# Designing a minibinder for a ribonuclease P protein

A lone phenylalanine sits among the many arginines of our site, on the ribonuclease P protein component from Chloroflexota. What should a 69-residue helical minibinder offer such a surface?

Target: MQRKFRIHTSNQFQRVRHEGRSYHHDLMVLLVAPNRLPFNRFGIITSRRVGKAVQRNRVRRLLREALRRLMIDMPSGYDIVVVAKSALVGQEFNTIVEVLRLLFRRAGLVEDLIEGW

Starting binder: MSRRERLARALAGEVPLTPEEQMQGQRNSLDIIEALTDDPEQIREARRLVAEGDPEALARLRRRVLEAQ

Predicted starting complex, target first:
Amino acid sequence: MQRKFRIHTSNQFQRVRHEGRSYHHDLMVLLVAPNRLPFNRFGIITSRRVGKAVQRNRVRRLLREALRRLMIDMPSGYDIVVVAKSALVGQEFNTIVEVLRLLFRRAGLVEDLIEGW
Amino acid sequence: MSRRERLARALAGEVPLTPEEQMQGQRNSLDIIEALTDDPEQIREARRLVAEGDPEALARLRRRVLEAQ
Repeated sequence: MQRKFRIHTSNQFQRVRHEGRSYHHDLMVLLVAPNRLPFNRFGIITSRRVGKAVQRNRVRRLLREALRRLMIDMPSGYDIVVVAKSALVGQEFNTIVEVLRLLFRRAGLVEDLIEGW
Repeated sequence: MSRRERLARALAGEVPLTPEEQMQGQRNSLDIIEALTDDPEQIREARRLVAEGDPEALARLRRRVLEAQ
């Protein structure tokens, strides 16, 4: 993932904290703020309770992949911060994607794609 | 001046944050702290600092919690 698509400065994070809305799940918290750029950015914060460096890197890797897949279906112009909770440790990739999709839907970033239901 | 431009200037230290910007930041800081720690004293302190309206103390607590990660 290219550097311009990541939140990595203090100013970028503080803007999300002051403008963003939060959406909660047992596995993670999602913060979403508009950025008025022609692309999305995201950041990941992991708890030390997630585990040692190996487990934290696994969680970050899984979250980056899940975000990459979901960003295909969302509009541009948002900064997104995911705060991973300890309950995320050991979760399957597909579960992480489903939870993240649920939070994206609550935030209005994706629509329900199941028609006829 | 737009709300986004005002916030950018406030984060650069040029103007103070509005009460609304302060409160939104405090609510989101509490959510971050509660997601990252299970220490009941830190959670209680964060909730107290939000209730008292002490954003600098809350920012220091948030930094401690983040740096412990």

Every structure and change in binding here is computed, not measured. Each round mutates the incumbent, the best binder so far.

## Round 1

Would p.Asn28Gln make binding worse or better? Far worse, by prediction. Binder Asn28, on helix 2, hydrogen-bonds to the backbone of target Arg17 and Gly20. The variant has no reliable placement, but glutamine's extra carbon plausibly spoils that geometry.

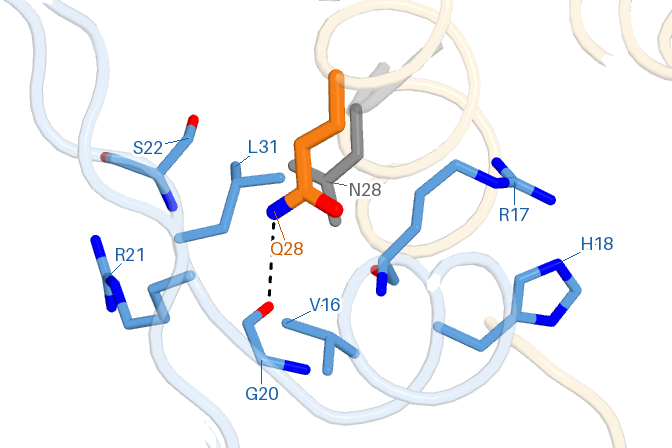
The p.Asn28Gln site, old side chain gray and new orange, with target Arg17, Gly20 and Leu31 in blue. Dashes in these pictures mark polar contacts in a single prediction; a bond that most other predictions lack is treated as absent in the text.

## Round 2

Should we prioritize p.Asp31Gln/p.Leu36Tyr? No, predicted binding falls sharply. On helix 2, binder Asp31 hydrogen-bonds to target Ser22 and His24, while binder Leu36 rests against target Ile45, Ser47 and Val83. Tyrosine may be too bulky, but no dependable complex emerges and either mutation could be responsible.

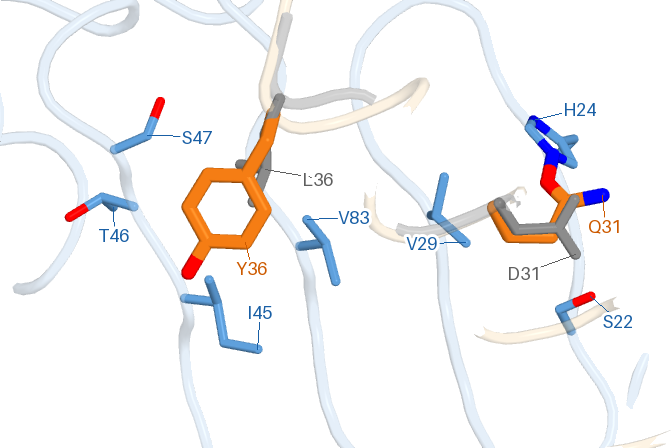
The p.Asp31Gln/p.Leu36Tyr sites, with target Ser22, His24, Ile45 and Val83.

## Round 3

Do we keep or cut p.Asp31His/p.Arg62Phe? Keep it as the incumbent; predicted binding improves. Binder His31 preserves the hydrogen bonds to target Ser22 and His24. On helix 4, binder Phe62 removes a positive charge beside target Arg17 and adds contact with target Phe13. Trading repulsion for aromatic packing seems helpful, though neither mutation is tested alone.

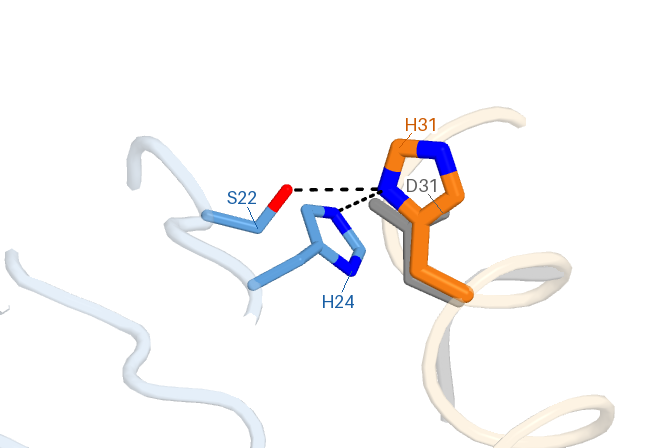
The p.Asp31His site, with target Ser22 and His24.

## Round 4

Does p.Arg4Lys/p.Thr37Tyr reduce binding? Yes, the predicted loss is large, leaving no credible complex. Binder Arg4, on helix 1, forms a salt bridge with target Glu19, while binder Thr37, in a loop, grazes target Arg49. Lysine keeps the charge, so tyrosine's bulk is a suspect, though unproven.

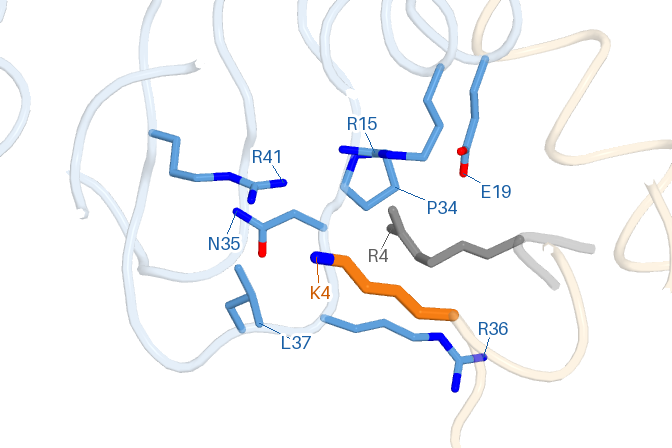
The p.Arg4Lys variant overlaid on the earlier pose, with target Glu19 and Pro34.

## Round 5

Is p.Leu7Tyr/p.His31Trp better, worse or equivalent? A much worse binder is expected, with uncertain placement. Binder Leu7, on helix 1, lies against target Arg15, His18 and Glu19, and binder His31 bonds to target Ser22 and His24. Either larger replacement might crowd its neighbors.

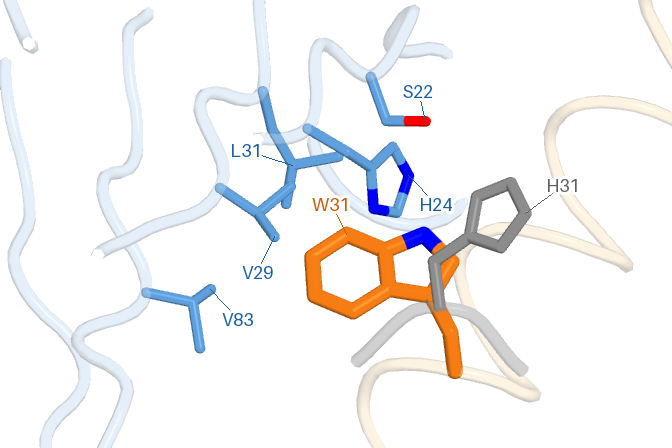
The p.His31Trp site, with target Ser22, His24 and Val29.

## Round 6

Does p.Leu66Met affect binding? It seems to: modelled binding improves, giving a new incumbent. On helix 4, binder Met66 retains leucine's contact with target Ile45 and also reaches target Phe13. A longer, flexible chain probably suits this hydrophobic patch.

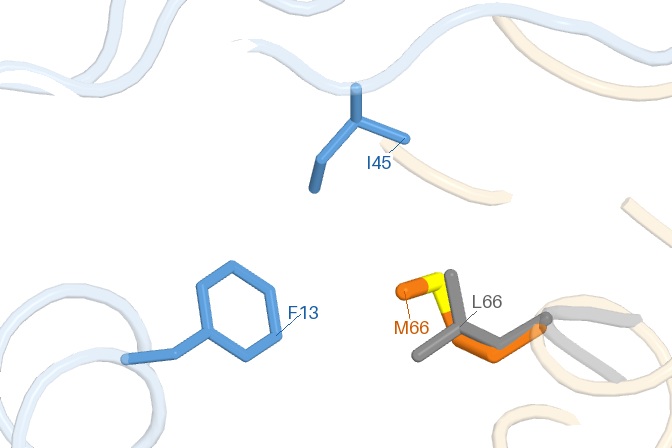
The p.Leu66Met site, with target Phe13 and Ile45.

## Round 7

Would p.Gln24Phe/p.Thr37Ser/p.Pro55Ser/p.Leu58Ile bind worse or better? Better, in the prediction, and all four carry forward. On helix 2, binder Phe24 gives up a hydrogen bond to the backbone of target Gly20 but lies across target His18 and Glu19. The other three make no lasting target contact, though they may contribute indirectly.

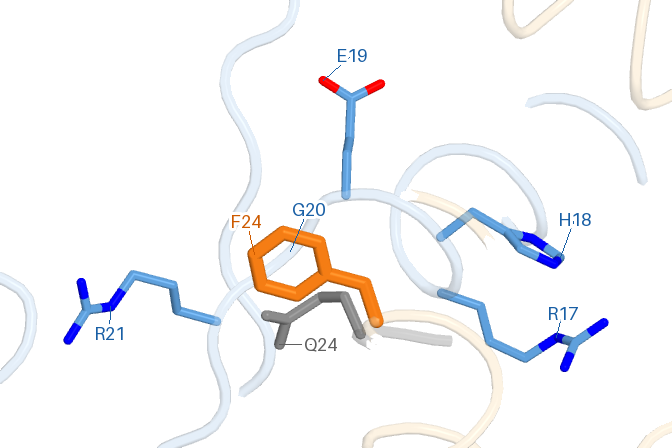
The p.Gln24Phe site, with target His18, Glu19 and Gly20.

## Round 8

Does p.Arg4Asp/p.Ile32Phe deserve priority? No, computed binding falls. Binder Asp4 trades hydrogen bonds to the target backbone for a salt bridge with target Arg15. On helix 2, binder Phe32 reaches beyond target Phe13 and Leu31 to Arg17, Ile45, Val81 and Val83. That broader contact does not explain the loss, unless it reflects crowding.

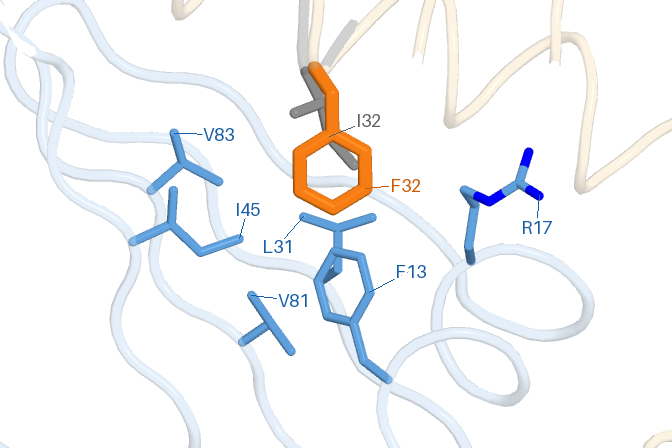
The p.Ile32Phe site, with target Phe13, Leu31, Ile45 and Val83.

## Round 9

What is your call on p.Gly25Tyr, keep or cut? Cut; predicted binding worsens greatly, with no convincing pose. Binder Gly25 brushes target Arg17 and His18, so helix 2 probably passes too close to admit a ring.

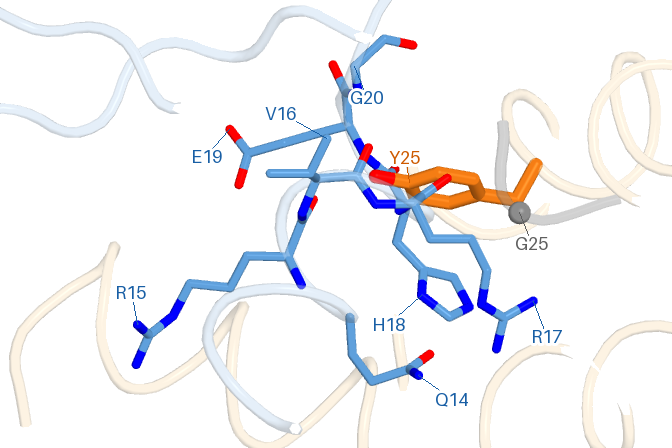
The p.Gly25Tyr variant overlaid on the earlier pose, with target Arg17 and His18.

## Round 10

Does p.Ala8Ser/p.Gly25Asp/p.Ile32Met/p.Asp38Ile reduce binding? Yes, severely in the model, and the complex is unresolved. In the incumbent, Ala8 skims target Arg15, Ile32 meets target Phe13 and Leu31, and Asp38 leans on target Arg49. Losing binder Gly25 may matter again, but four simultaneous mutations obscure the cause.

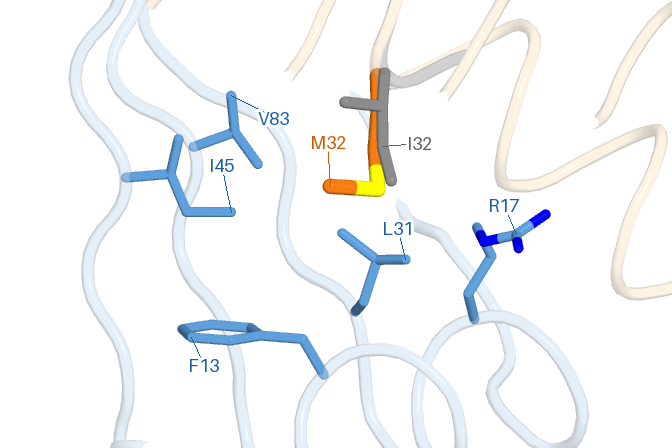
The p.Ile32Met site, with target Phe13 and Leu31.

## Round 11

How does p.Leu17Arg/p.Glu21Leu/p.Phe24Val/p.Gln69Glu compare with the incumbent? It is predicted to be far worse. Binder Val24 loses contact with target His18, while the binder's new Arg17 hydrogen-bonds to that histidine and its Leu21 remains marginal. Binder Glu69 still bonds to the backbone of target Arg48. These modest shifts hardly explain so large a drop.

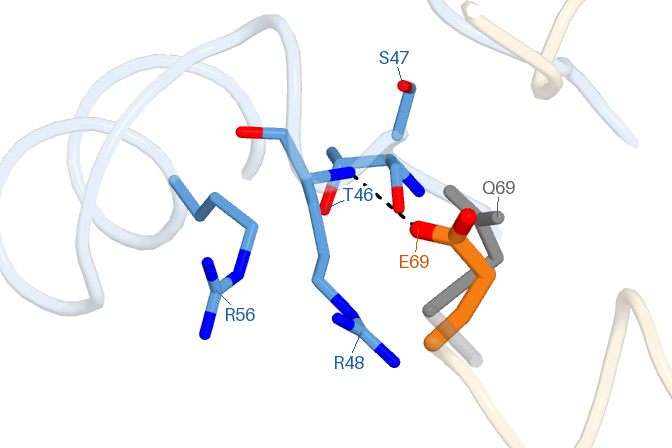
The p.Gln69Glu site, with target Ser47, Arg48 and Arg56.

## Round 12

Does p.Leu7Asp/p.Leu17Tyr change binding? Apparently so: predicted binding weakens. Binder Tyr17, in a loop, keeps contact with target His18. Binder Asp7 loses leucine's packing and puts negative charge beside target Glu19, which makes it the likelier cause.

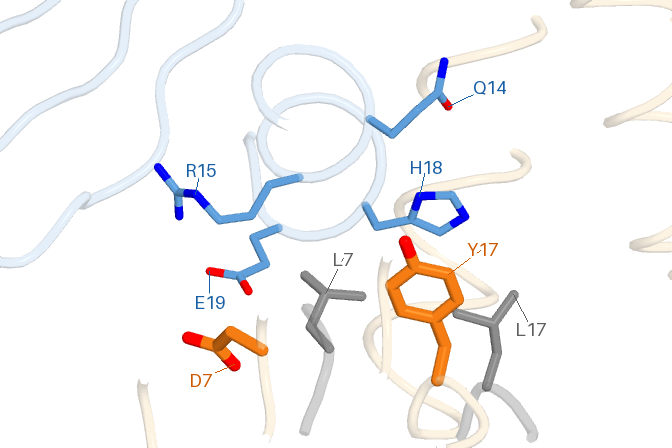
The p.Leu7Asp/p.Leu17Tyr sites, with target Arg15, His18 and Glu19.

## Round 13

Would p.Arg6His/p.Ala59Ser make binding worse or better? Better, as computed, and this becomes the incumbent. Binder position 6 has no persistent target contact before or after, and binder Ser59, on helix 4, only grazes target Arg17. The contacts leave this gain unexplained.

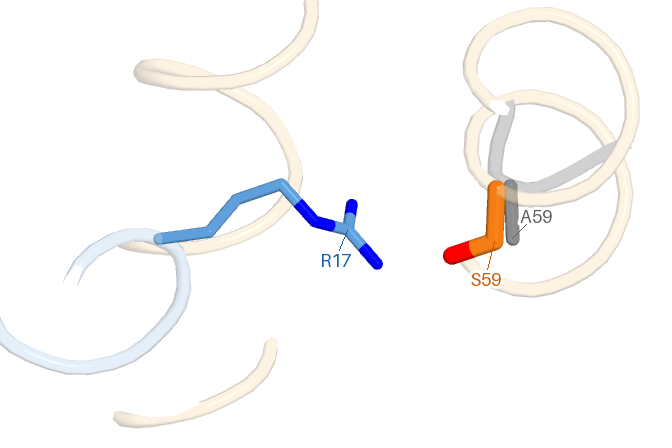
The p.Ala59Ser site, with target Arg17.

## Round 14

Should we prioritize p.Phe24Gln/p.Met66Ile? No, expected binding falls. Binder Gln24 regains its bond to target Gly20 but loses contact with target Glu19, while binder Ile66 scarcely reaches target Ile45. Binder Ile32 also leaves target Phe13. Thinner packing could explain the decline, through either mutation.

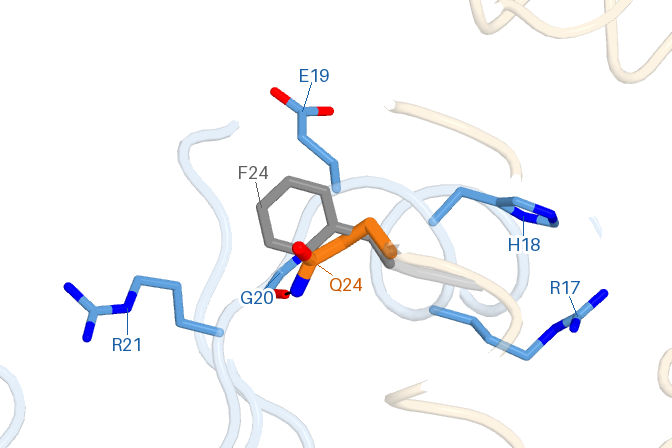
The p.Phe24Gln site, with target His18, Glu19 and Gly20.

## Round 15

Keep, cut or indifferent on p.Arg4Glu/p.Ser37Glu? Indifferent; predicted binding is about level, so the incumbent stays. Binder Glu4 loses arginine's salt bridge and hydrogen bonds. Binder Glu37 loses a backbone hydrogen bond to target Arg49, which gains a salt bridge with binder Asp38. Perhaps the lost contacts matter little, or negative charge compensates on this basic surface.

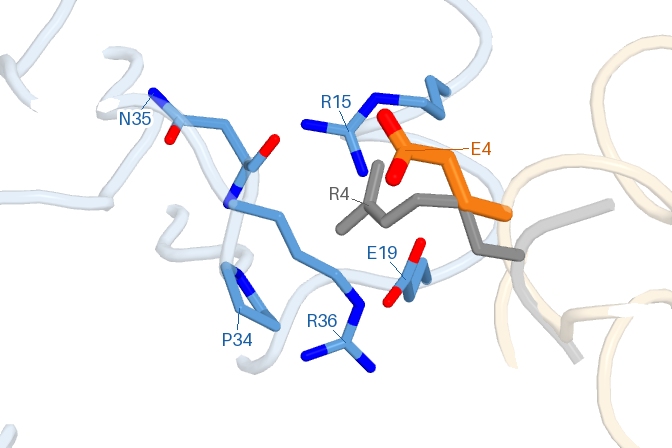
The p.Arg4Glu site, with target Arg15, Glu19 and Arg36.

## Round 16

Does p.Glu21Gln/p.Asn28Asp reduce binding? Yes, modelled binding drops steeply, with no trustworthy pose. Binder Glu21 only skims target His18, so suspicion falls on binder Asp28. Unlike asparagine, it cannot donate side-chain hydrogen bonds to the backbone of target Arg17 and Gly20.

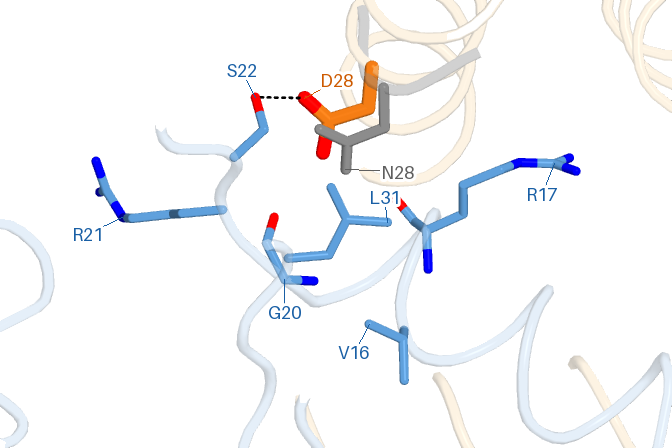
The p.Asn28Asp site, with target Arg17, Gly20 and Leu31.

## Round 17

Is p.Ile32Gln better, worse or equivalent? Far worse by prediction, with no reliable placement. Binder Ile32 covers target Phe13 and Leu31, where a polar amide would probably shed water without finding hydrogen-bond partners.

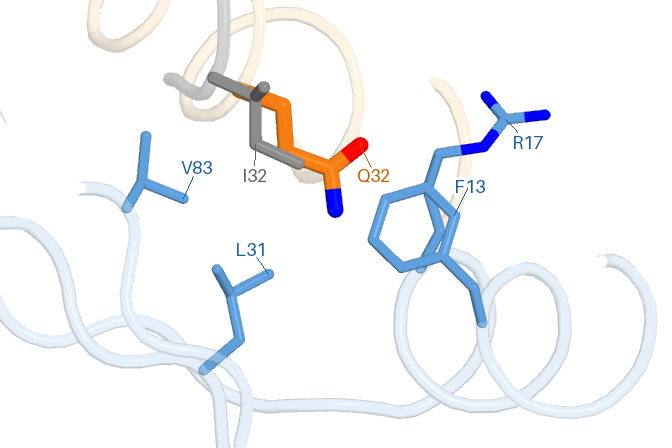
The p.Ile32Gln variant overlaid on the earlier pose, with target Phe13 and Leu31.

## Round 18

Does p.Leu36His/p.Ala68Lys affect binding? It seems to: computed binding weakens. Binder His36 gains hydrogen bonds along target Thr46 to Arg48 but leaves target Val83. The backbone of binder Lys68 bonds to target Arg48, while binder Ile32 loses target Phe13. The polar gains may not repay the lost hydrophobic packing.

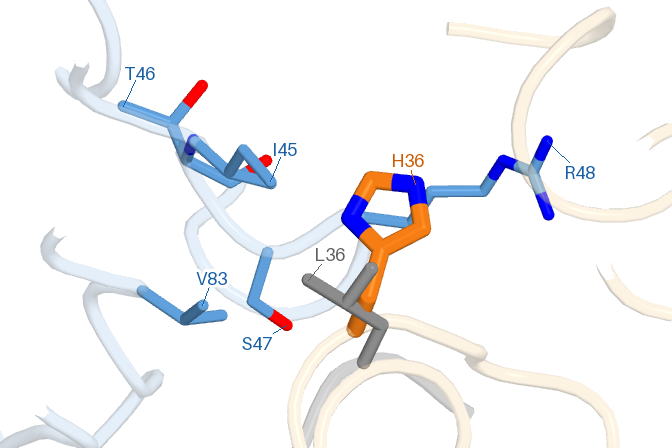
The p.Leu36His site, with target Thr46, Ser47, Arg48 and Val83.

## Round 19

Would p.Arg4Met/p.Gly25Ala/p.Asn28Asp/p.Ser29Thr bind worse or better? Much worse, says the prediction, which offers no dependable complex. Binder Met4 cannot form arginine's salt bridge with target Glu19, and binder Gly25, Asn28 and Ser29 all face target Arg17, the latter two through hydrogen bonds. Disturbing that cluster is a plausible cause.

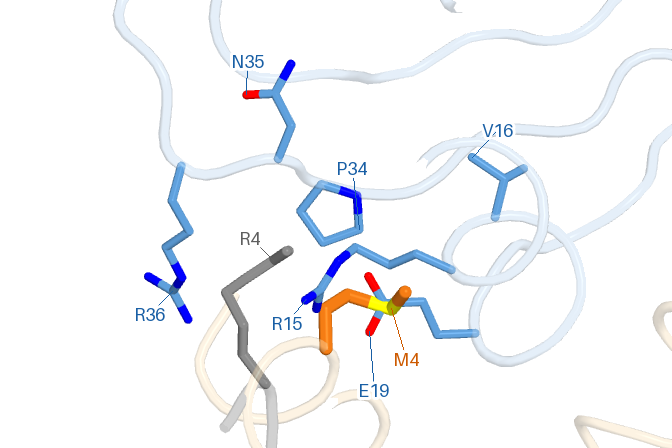
The p.Arg4Met variant overlaid on the earlier pose, with target Arg15, Glu19 and Pro34.

## What does this target want?

The best design comes from round 13 and is predicted to bind far better than the start. It carries p.Arg6His/p.Gln24Phe/p.Asp31His/p.Thr37Ser/p.Pro55Ser/p.Leu58Ile/p.Ala59Ser/p.Arg62Phe/p.Leu66Met.

Final binder: MSRREHLARALAGEVPLTPEEQMFGQRNSLHIIEALSDDPEQIREARRLVAEGDSEAISRLFRRVMEAQ

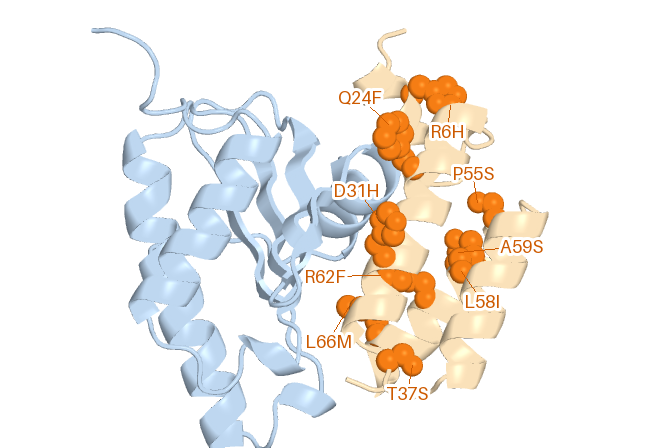
The final complex, target pale blue and binder pale orange, with side chains changed from the start as orange spheres.

The predictions favor a closely fitted binder helix 2: tiny Gly25, Asn28 bonding to the target backbone, and aliphatic Ile32 and Leu36 over target Phe13, Leu31, Ile45 and Val83. They also favor flexible binder Met66 beside that patch, the only gain traced to a single mutation. With less certainty, they favor the binder's hydrophobic Leu7 and Phe24 against target His18 and Glu19, its hydrogen-bonding His31 at target Ser22 and His24, and its aromatic Phe62 against target Phe13 and Arg17.

In the binder, they disfavor bulk at position 25, a longer amide at 28 and a polar side chain at 32. Combined mutations also warn against aspartate at 7 or 28 and rings at 32 or 36, even where the modelled contacts multiply.